Target, a Rieske 2Fe-2S domain-containing protein from Pseudomonadota: MLEKICSVDDVWEGEFVEFSLTDFDVLIVHADDGSFHAFESKCPHQDQTLGDASFEGNILTCPAHLWQFDVLTGKGVNPTGCKLKGFSCVVKDDEVYVDTDVLIEIG

Starting antibody Fv: VH: QVQLVQSGAEVKKPGASVKVSCKAFGYKLNNNTIHWVRQAPGQGLEWVGWIIINNVETNYAQKFQGRVTMTRDTSISTAYMELSRLRSDDTAVYYCARLYQKYKGLRIWGQGTMVTVSS VL: DIQMTQSPSSVSASVGDRVTIACRASESISDYLNWYQQRPGKAPQLLIYAADKRPSGVPSRFSGSGSGTDFTLTINSLQPEDFATYYCQQSYSDRFTFGGGTKLEIK

The site combined acidic residues (Asp9, Asp10, Glu13, Glu15, Glu18, Asp25, Asp32, Asp52) with nonpolar surfaces at Trp12, Val17 and Phe19. Initially, CDR-H1 lay along the Val17–Phe19 strand, CDR-H2 reached Asp52, and CDR-H3 joined the light chain around Trp12.

Antibody residues are marked heavy or light and numbered sequentially along each chain; unmarked residues belong to the target. All structures and changes in binding came from computation, not measurement.

## Round 1: heavy N54Y

Heavy N54Y was predicted to strengthen binding and became the running best. This CDR-H2 position exchanged a hydrogen bond to the Asp52 backbone for packing against Asp52 and Pro63, while heavy Asn31 gained a bond to that backbone. Aromatic rings pack well against proline, which may explain the gain.

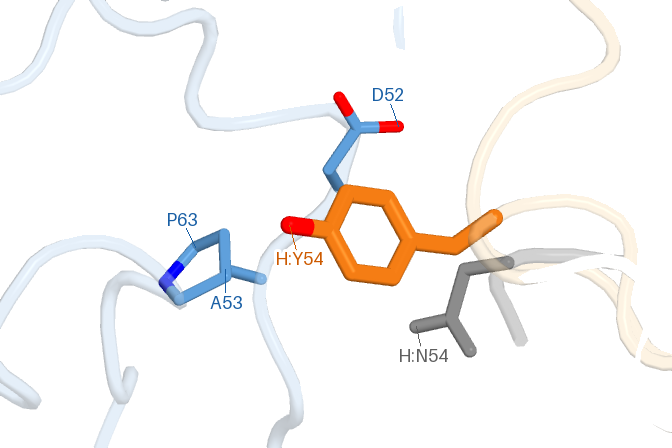
Heavy N54Y, with the old side chain gray, the new one orange, and target Asp52, Ala53 and Pro63 blue. In every panel, a dashed line is a polar contact in that particular model; the text follows the consensus of the predictions, so the two can differ.

## Round 2: heavy Y27W and I52K

Heavy Y27W with heavy I52K was predicted to be helpful, and both were carried forward. The tryptophan, in CDR-H1, covered Val17 and Phe19 as tyrosine had, perhaps more fully with its larger ring. Heavy position 52 made no stable contact before or after. Heavy Arg107 lost its Glu15 salt bridge and a hydrogen bond to the Asp10 backbone.

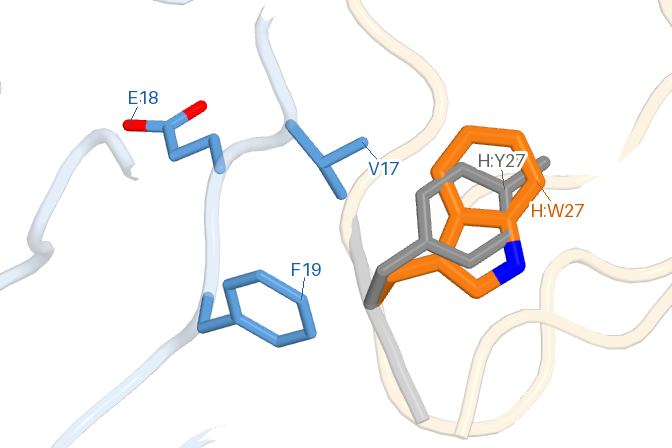
Heavy Y27W beside target Val17, Glu18 and Phe19.

## Round 3: heavy R107A, light P55Y

Together, heavy R107A and light P55Y were predicted to weaken binding greatly. Both original residues had rested against Trp12, and the arginine had hydrogen-bonded to the Asp9 backbone. The variant could not be placed reliably, so its contacts were unknown.

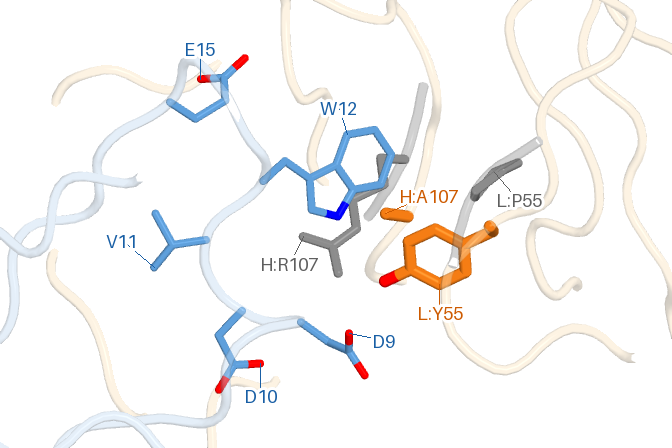
Heavy R107A and light P55Y near target Asp9, Trp12 and Glu15.

## Round 4: heavy R98G, light S56D

The predicted effect of heavy R98G with light S56D was strongly negative. No dependable complex emerged. Glycine removed a CDR-H3 side chain that had bonded to Glu15 and the Phe16 backbone, while aspartate replaced a serine grazing Asp9, possibly adding charge repulsion.

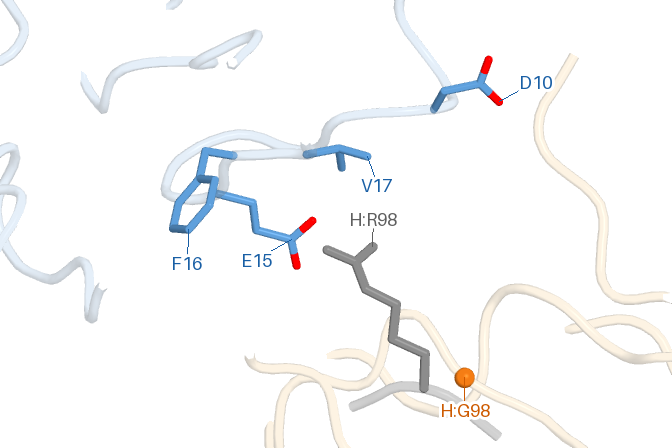
Heavy R98G with target Glu15, Phe16 and Val17.

## Round 5: heavy W27Y and V56G

The variant carrying heavy W27Y and V56G was predicted to bind worse. Tyrosine still lay against Val17 and Phe19, heavy position 56 still had no lasting contact, and heavy Arg107 even regained its Glu15 salt bridge. The contacts did not explain the decline, though it fitted a preference for tryptophan.

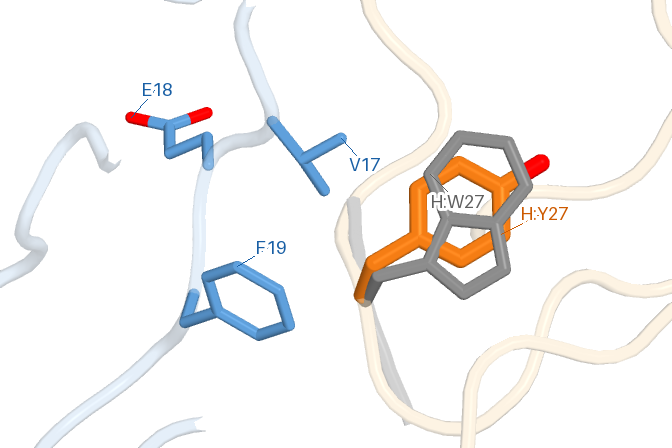
Heavy W27Y beside target Val17, Glu18 and Phe19.

## Round 6: heavy R107L

Heavy R107L alone was predicted to be harmful. Leucine preserved this CDR-H3 position's packing against Trp12 but could not hydrogen-bond to the Asp9 backbone, suggesting that nonpolar contact was only part of arginine's contribution.

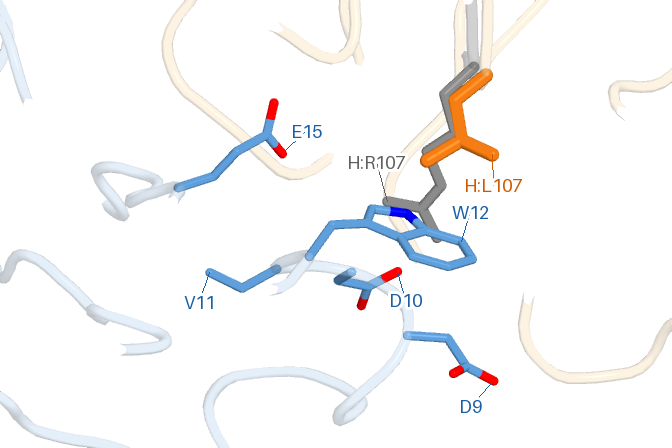
Heavy R107L near target Asp9, Asp10 and Trp12.

## Round 7: heavy W27Y and R107G

With heavy W27Y and R107G, the antibody was predicted to bind more weakly. Tyrosine kept the Val17 and Phe19 contacts, but glycine lost the Asp9 bond and only skimmed Trp12. Light Tyr49 also stopped packing against Trp12, pointing to a looser enclosure of that ring.

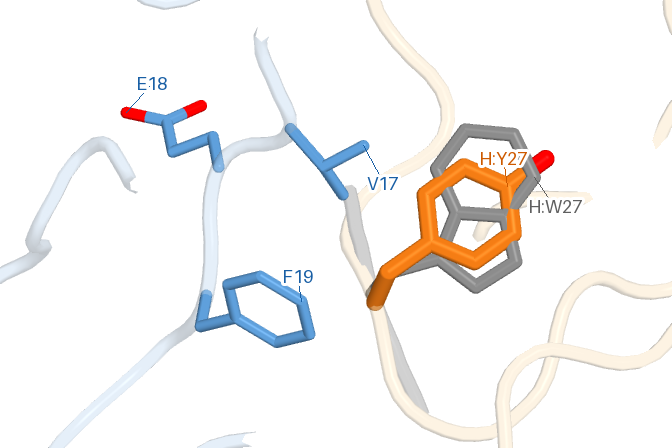
Heavy W27Y with target Val17, Glu18 and Phe19.

## Round 8: heavy N30H, light P55L

Heavy N30H combined with light P55L was predicted to bind far worse. The asparagine had hydrogen-bonded to Glu18 and nestled against Glu18 and Gly51; the proline had met Trp12. Either larger replacement might have fitted poorly, but no reliable structure was available to tell.

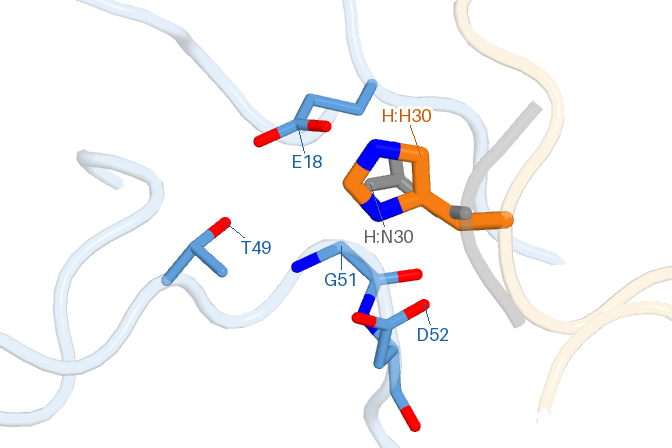
Heavy N30H near target Glu18, Gly51 and Asp52.

## Round 9: heavy Y54W

Heavy Y54W was predicted to weaken binding sharply. Tryptophan lost the Pro63 packing and scarcely reached Asp52. Heavy Asn31 lost its Asp52 bond, and light Tyr49 its Trp12 contact. The larger ring apparently did not fit where tyrosine had.

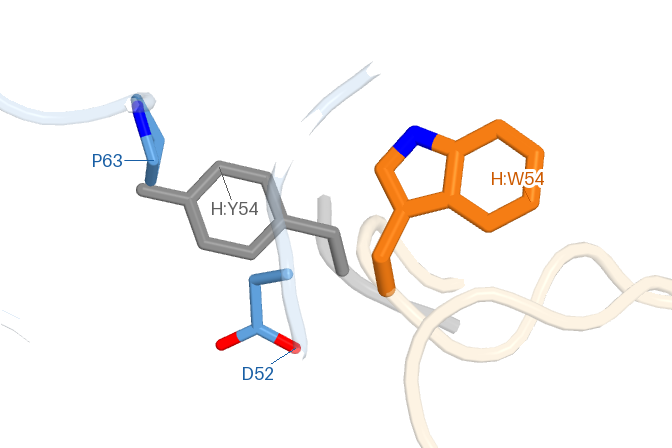
Heavy Y54W beside target Asp52 and Pro63.

## Round 10: heavy Y54N and R107G

For heavy Y54N with heavy R107G, the predicted effect was negative. Asparagine gave up Pro63 and merely brushed Asp52, while glycine lost the Asp9 bond and most contact with Trp12. Either loss could have contributed, and a new backbone bond from heavy Gln101 to Glu15 evidently did not compensate.

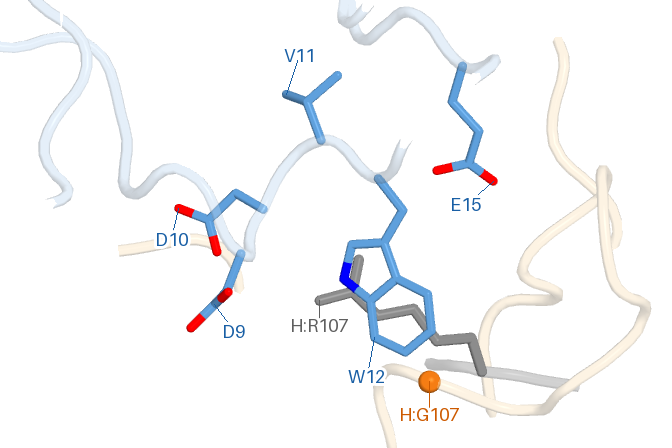
Heavy R107G near target Asp9, Trp12 and Glu15.

## Round 11: heavy G26N and G105A

The antibody with heavy G26N and G105A was predicted to bind more tightly and became the running best. Where heavy Gly26 had grazed Phe19, asparagine formed a backbone-to-backbone hydrogen bond with Ser20, extending the pairing of CDR-H1 with that strand. Heavy position 105 had no stable contact either way, but heavy Arg107 recovered its Asp10 backbone bond. Replacing either flexible glycine may have steadied its loop.

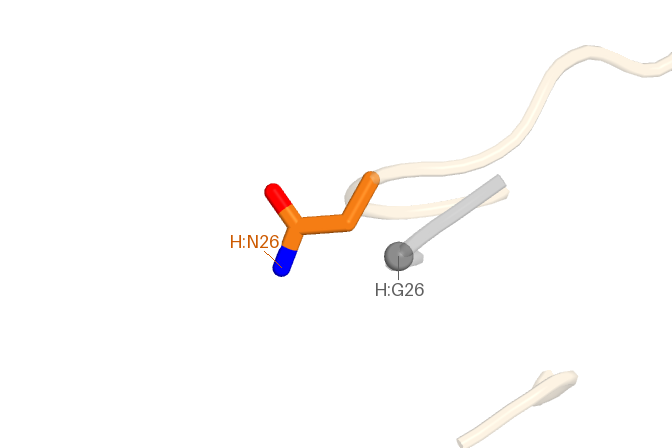
Heavy G26N, with no target residue close enough to be drawn.

## Round 12: heavy N26M and W27H

Heavy N26M plus W27H was predicted to weaken binding. Methionine lost the Ser20 bond and touched Phe19 only lightly. Histidine retained the Val17 and Phe19 contacts, though its smaller, more polar ring probably suited them less. Heavy Val2 also lost contact with Val17, and heavy Arg98 its bond to Phe16.

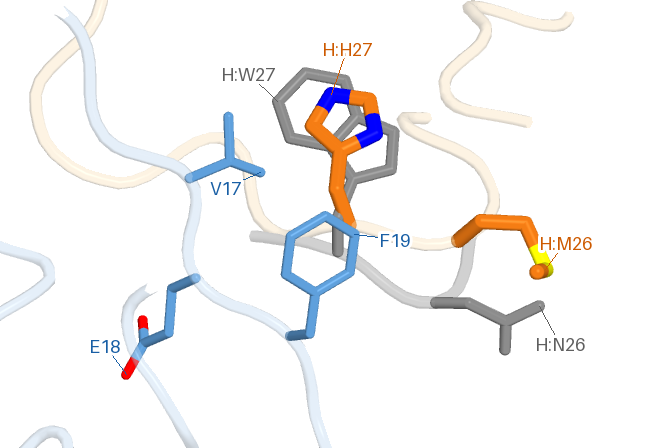
Heavy W27H and N26M with target Val17, Glu18 and Phe19.

## Round 13: heavy R98G

On its own, heavy R98G was predicted to be very harmful. The Glu15 salt bridge and Phe16 backbone bond disappeared, as did packing of heavy Val2 against Val17 and heavy Trp27 against Phe19. The arginine may therefore have supported its neighbors as well as binding directly.

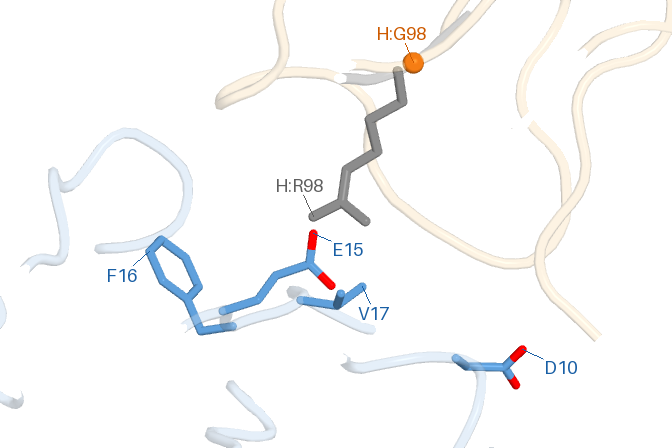
Heavy R98G beside target Glu15, Phe16 and Val17.

## Round 14: heavy K102Q, light P55I

Much weaker binding was predicted for heavy K102Q with light P55I. Neutral glutamine traded salt bridges with Glu13 and Asp32 for a hydrogen bond to the Gly14 backbone. Isoleucine maintained contact with Trp12, although light Tyr49 did not. The lost charge was a plausible cause, but was not tested alone.

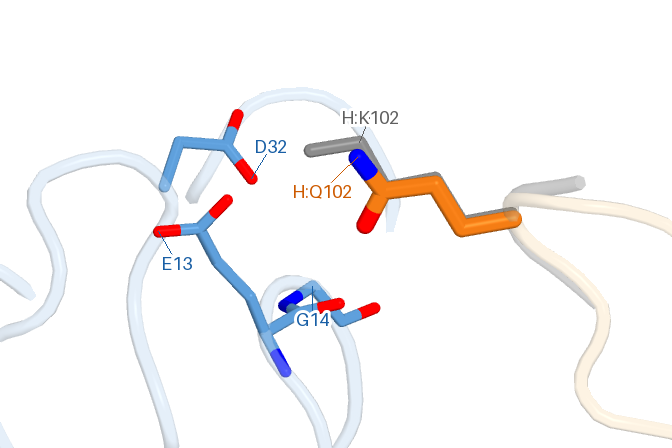
Heavy K102Q near target Glu13, Gly14 and Asp32.

## Round 15: heavy R98Y and R107K

Heavy R98Y with heavy R107K was predicted to be harmless, leaving binding about the same, and the running best stood. Lysine lost the Asp9 bond but preserved the Asp10 bond, Trp12 packing and Glu15 salt bridge that arginine made in the running best. Tyrosine only brushed Glu15 and Phe16, so its bulk may have supplied support that glycine could not.

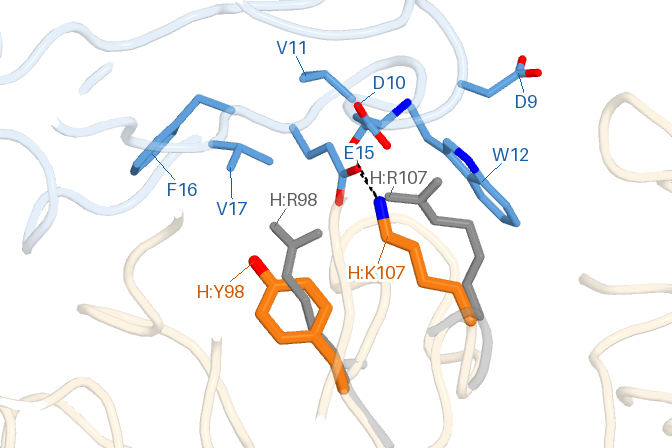
Heavy R107K and R98Y with target Asp10, Trp12, Glu15 and Phe16.

## Round 16: heavy Y100G and R107A

Heavy Y100G and R107A together had a strongly negative predicted effect. Glycine lost the tyrosine's bond to the Glu13 backbone and most of its packing against Trp12 and Glu15. Alanine still met Trp12 but made no bonds to Asp9, Asp10 or Glu15. Both truncations probably loosened the hold of CDR-H3.

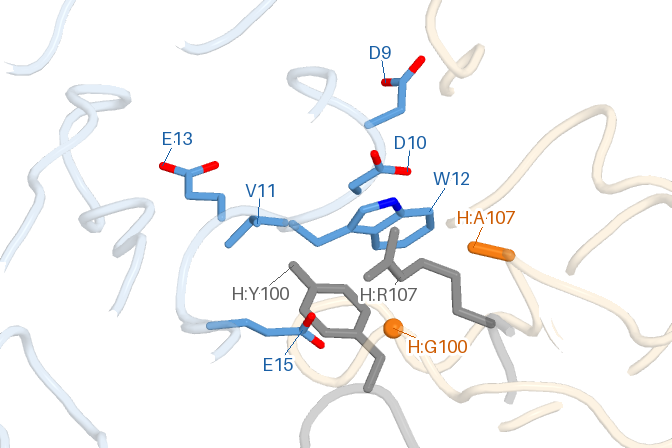
Heavy R107A and Y100G near target Asp9, Trp12, Glu13 and Glu15.

## Final design

The best design, from round 11, carried heavy mutations G26N, Y27W, I52K, N54Y and G105A. It was predicted to bind far better than the start, with moderate confidence in the modelled interface.

Final sequence: VH: QVQLVQSGAEVKKPGASVKVSCKAFNWKLNNNTIHWVRQAPGQGLEWVGWIKIYNVETNYAQKFQGRVTMTRDTSISTAYMELSRLRSDDTAVYYCARLYQKYKALRIWGQGTMVTVSS VL: DIQMTQSPSSVSASVGDRVTIACRASESISDYLNWYQQRPGKAPQLLIYAADKRPSGVPSRFSGSGSGTDFTLTINSLQPEDFATYYCQQSYSDRFTFGGGTKLEIK

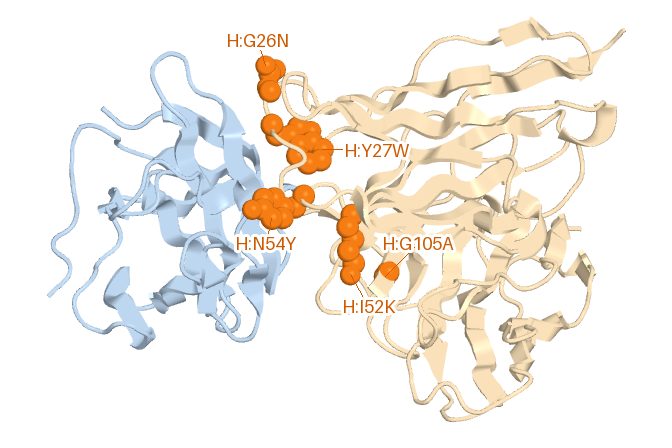
The final complex, with the target pale blue, the antibody pale orange and side chains differing from the start as orange spheres.

The predictions favored aromatic residues matched to each surface. Tyrosine at heavy 54, against Asp52 and Pro63, was the only gain isolated by a single mutation. Tryptophan at heavy 27, over Val17 and Phe19, and asparagine at heavy 26, beside Ser20, were favored within paired changes. Heavy Lys28, Asn30 and Asn31 supplied polar contacts nearby, while heavy Tyr100 and light Leu46, Tyr49 and Pro55 surrounded Trp12.

Toward the acidic residues, the predictions favored long, positive side chains: lysine at heavy 102 and arginine, or possibly lysine, at heavy 107. Heavy 98 appeared to need bulk, with arginine retained and tyrosine tolerated alongside heavy Lys107. The predictions disfavored glycine at heavy 98, tryptophan at heavy 54 and uncharged residues at heavy 107, and, on paired evidence only, replacement of heavy Asn30, heavy Tyr100, heavy Lys102 or light Pro55.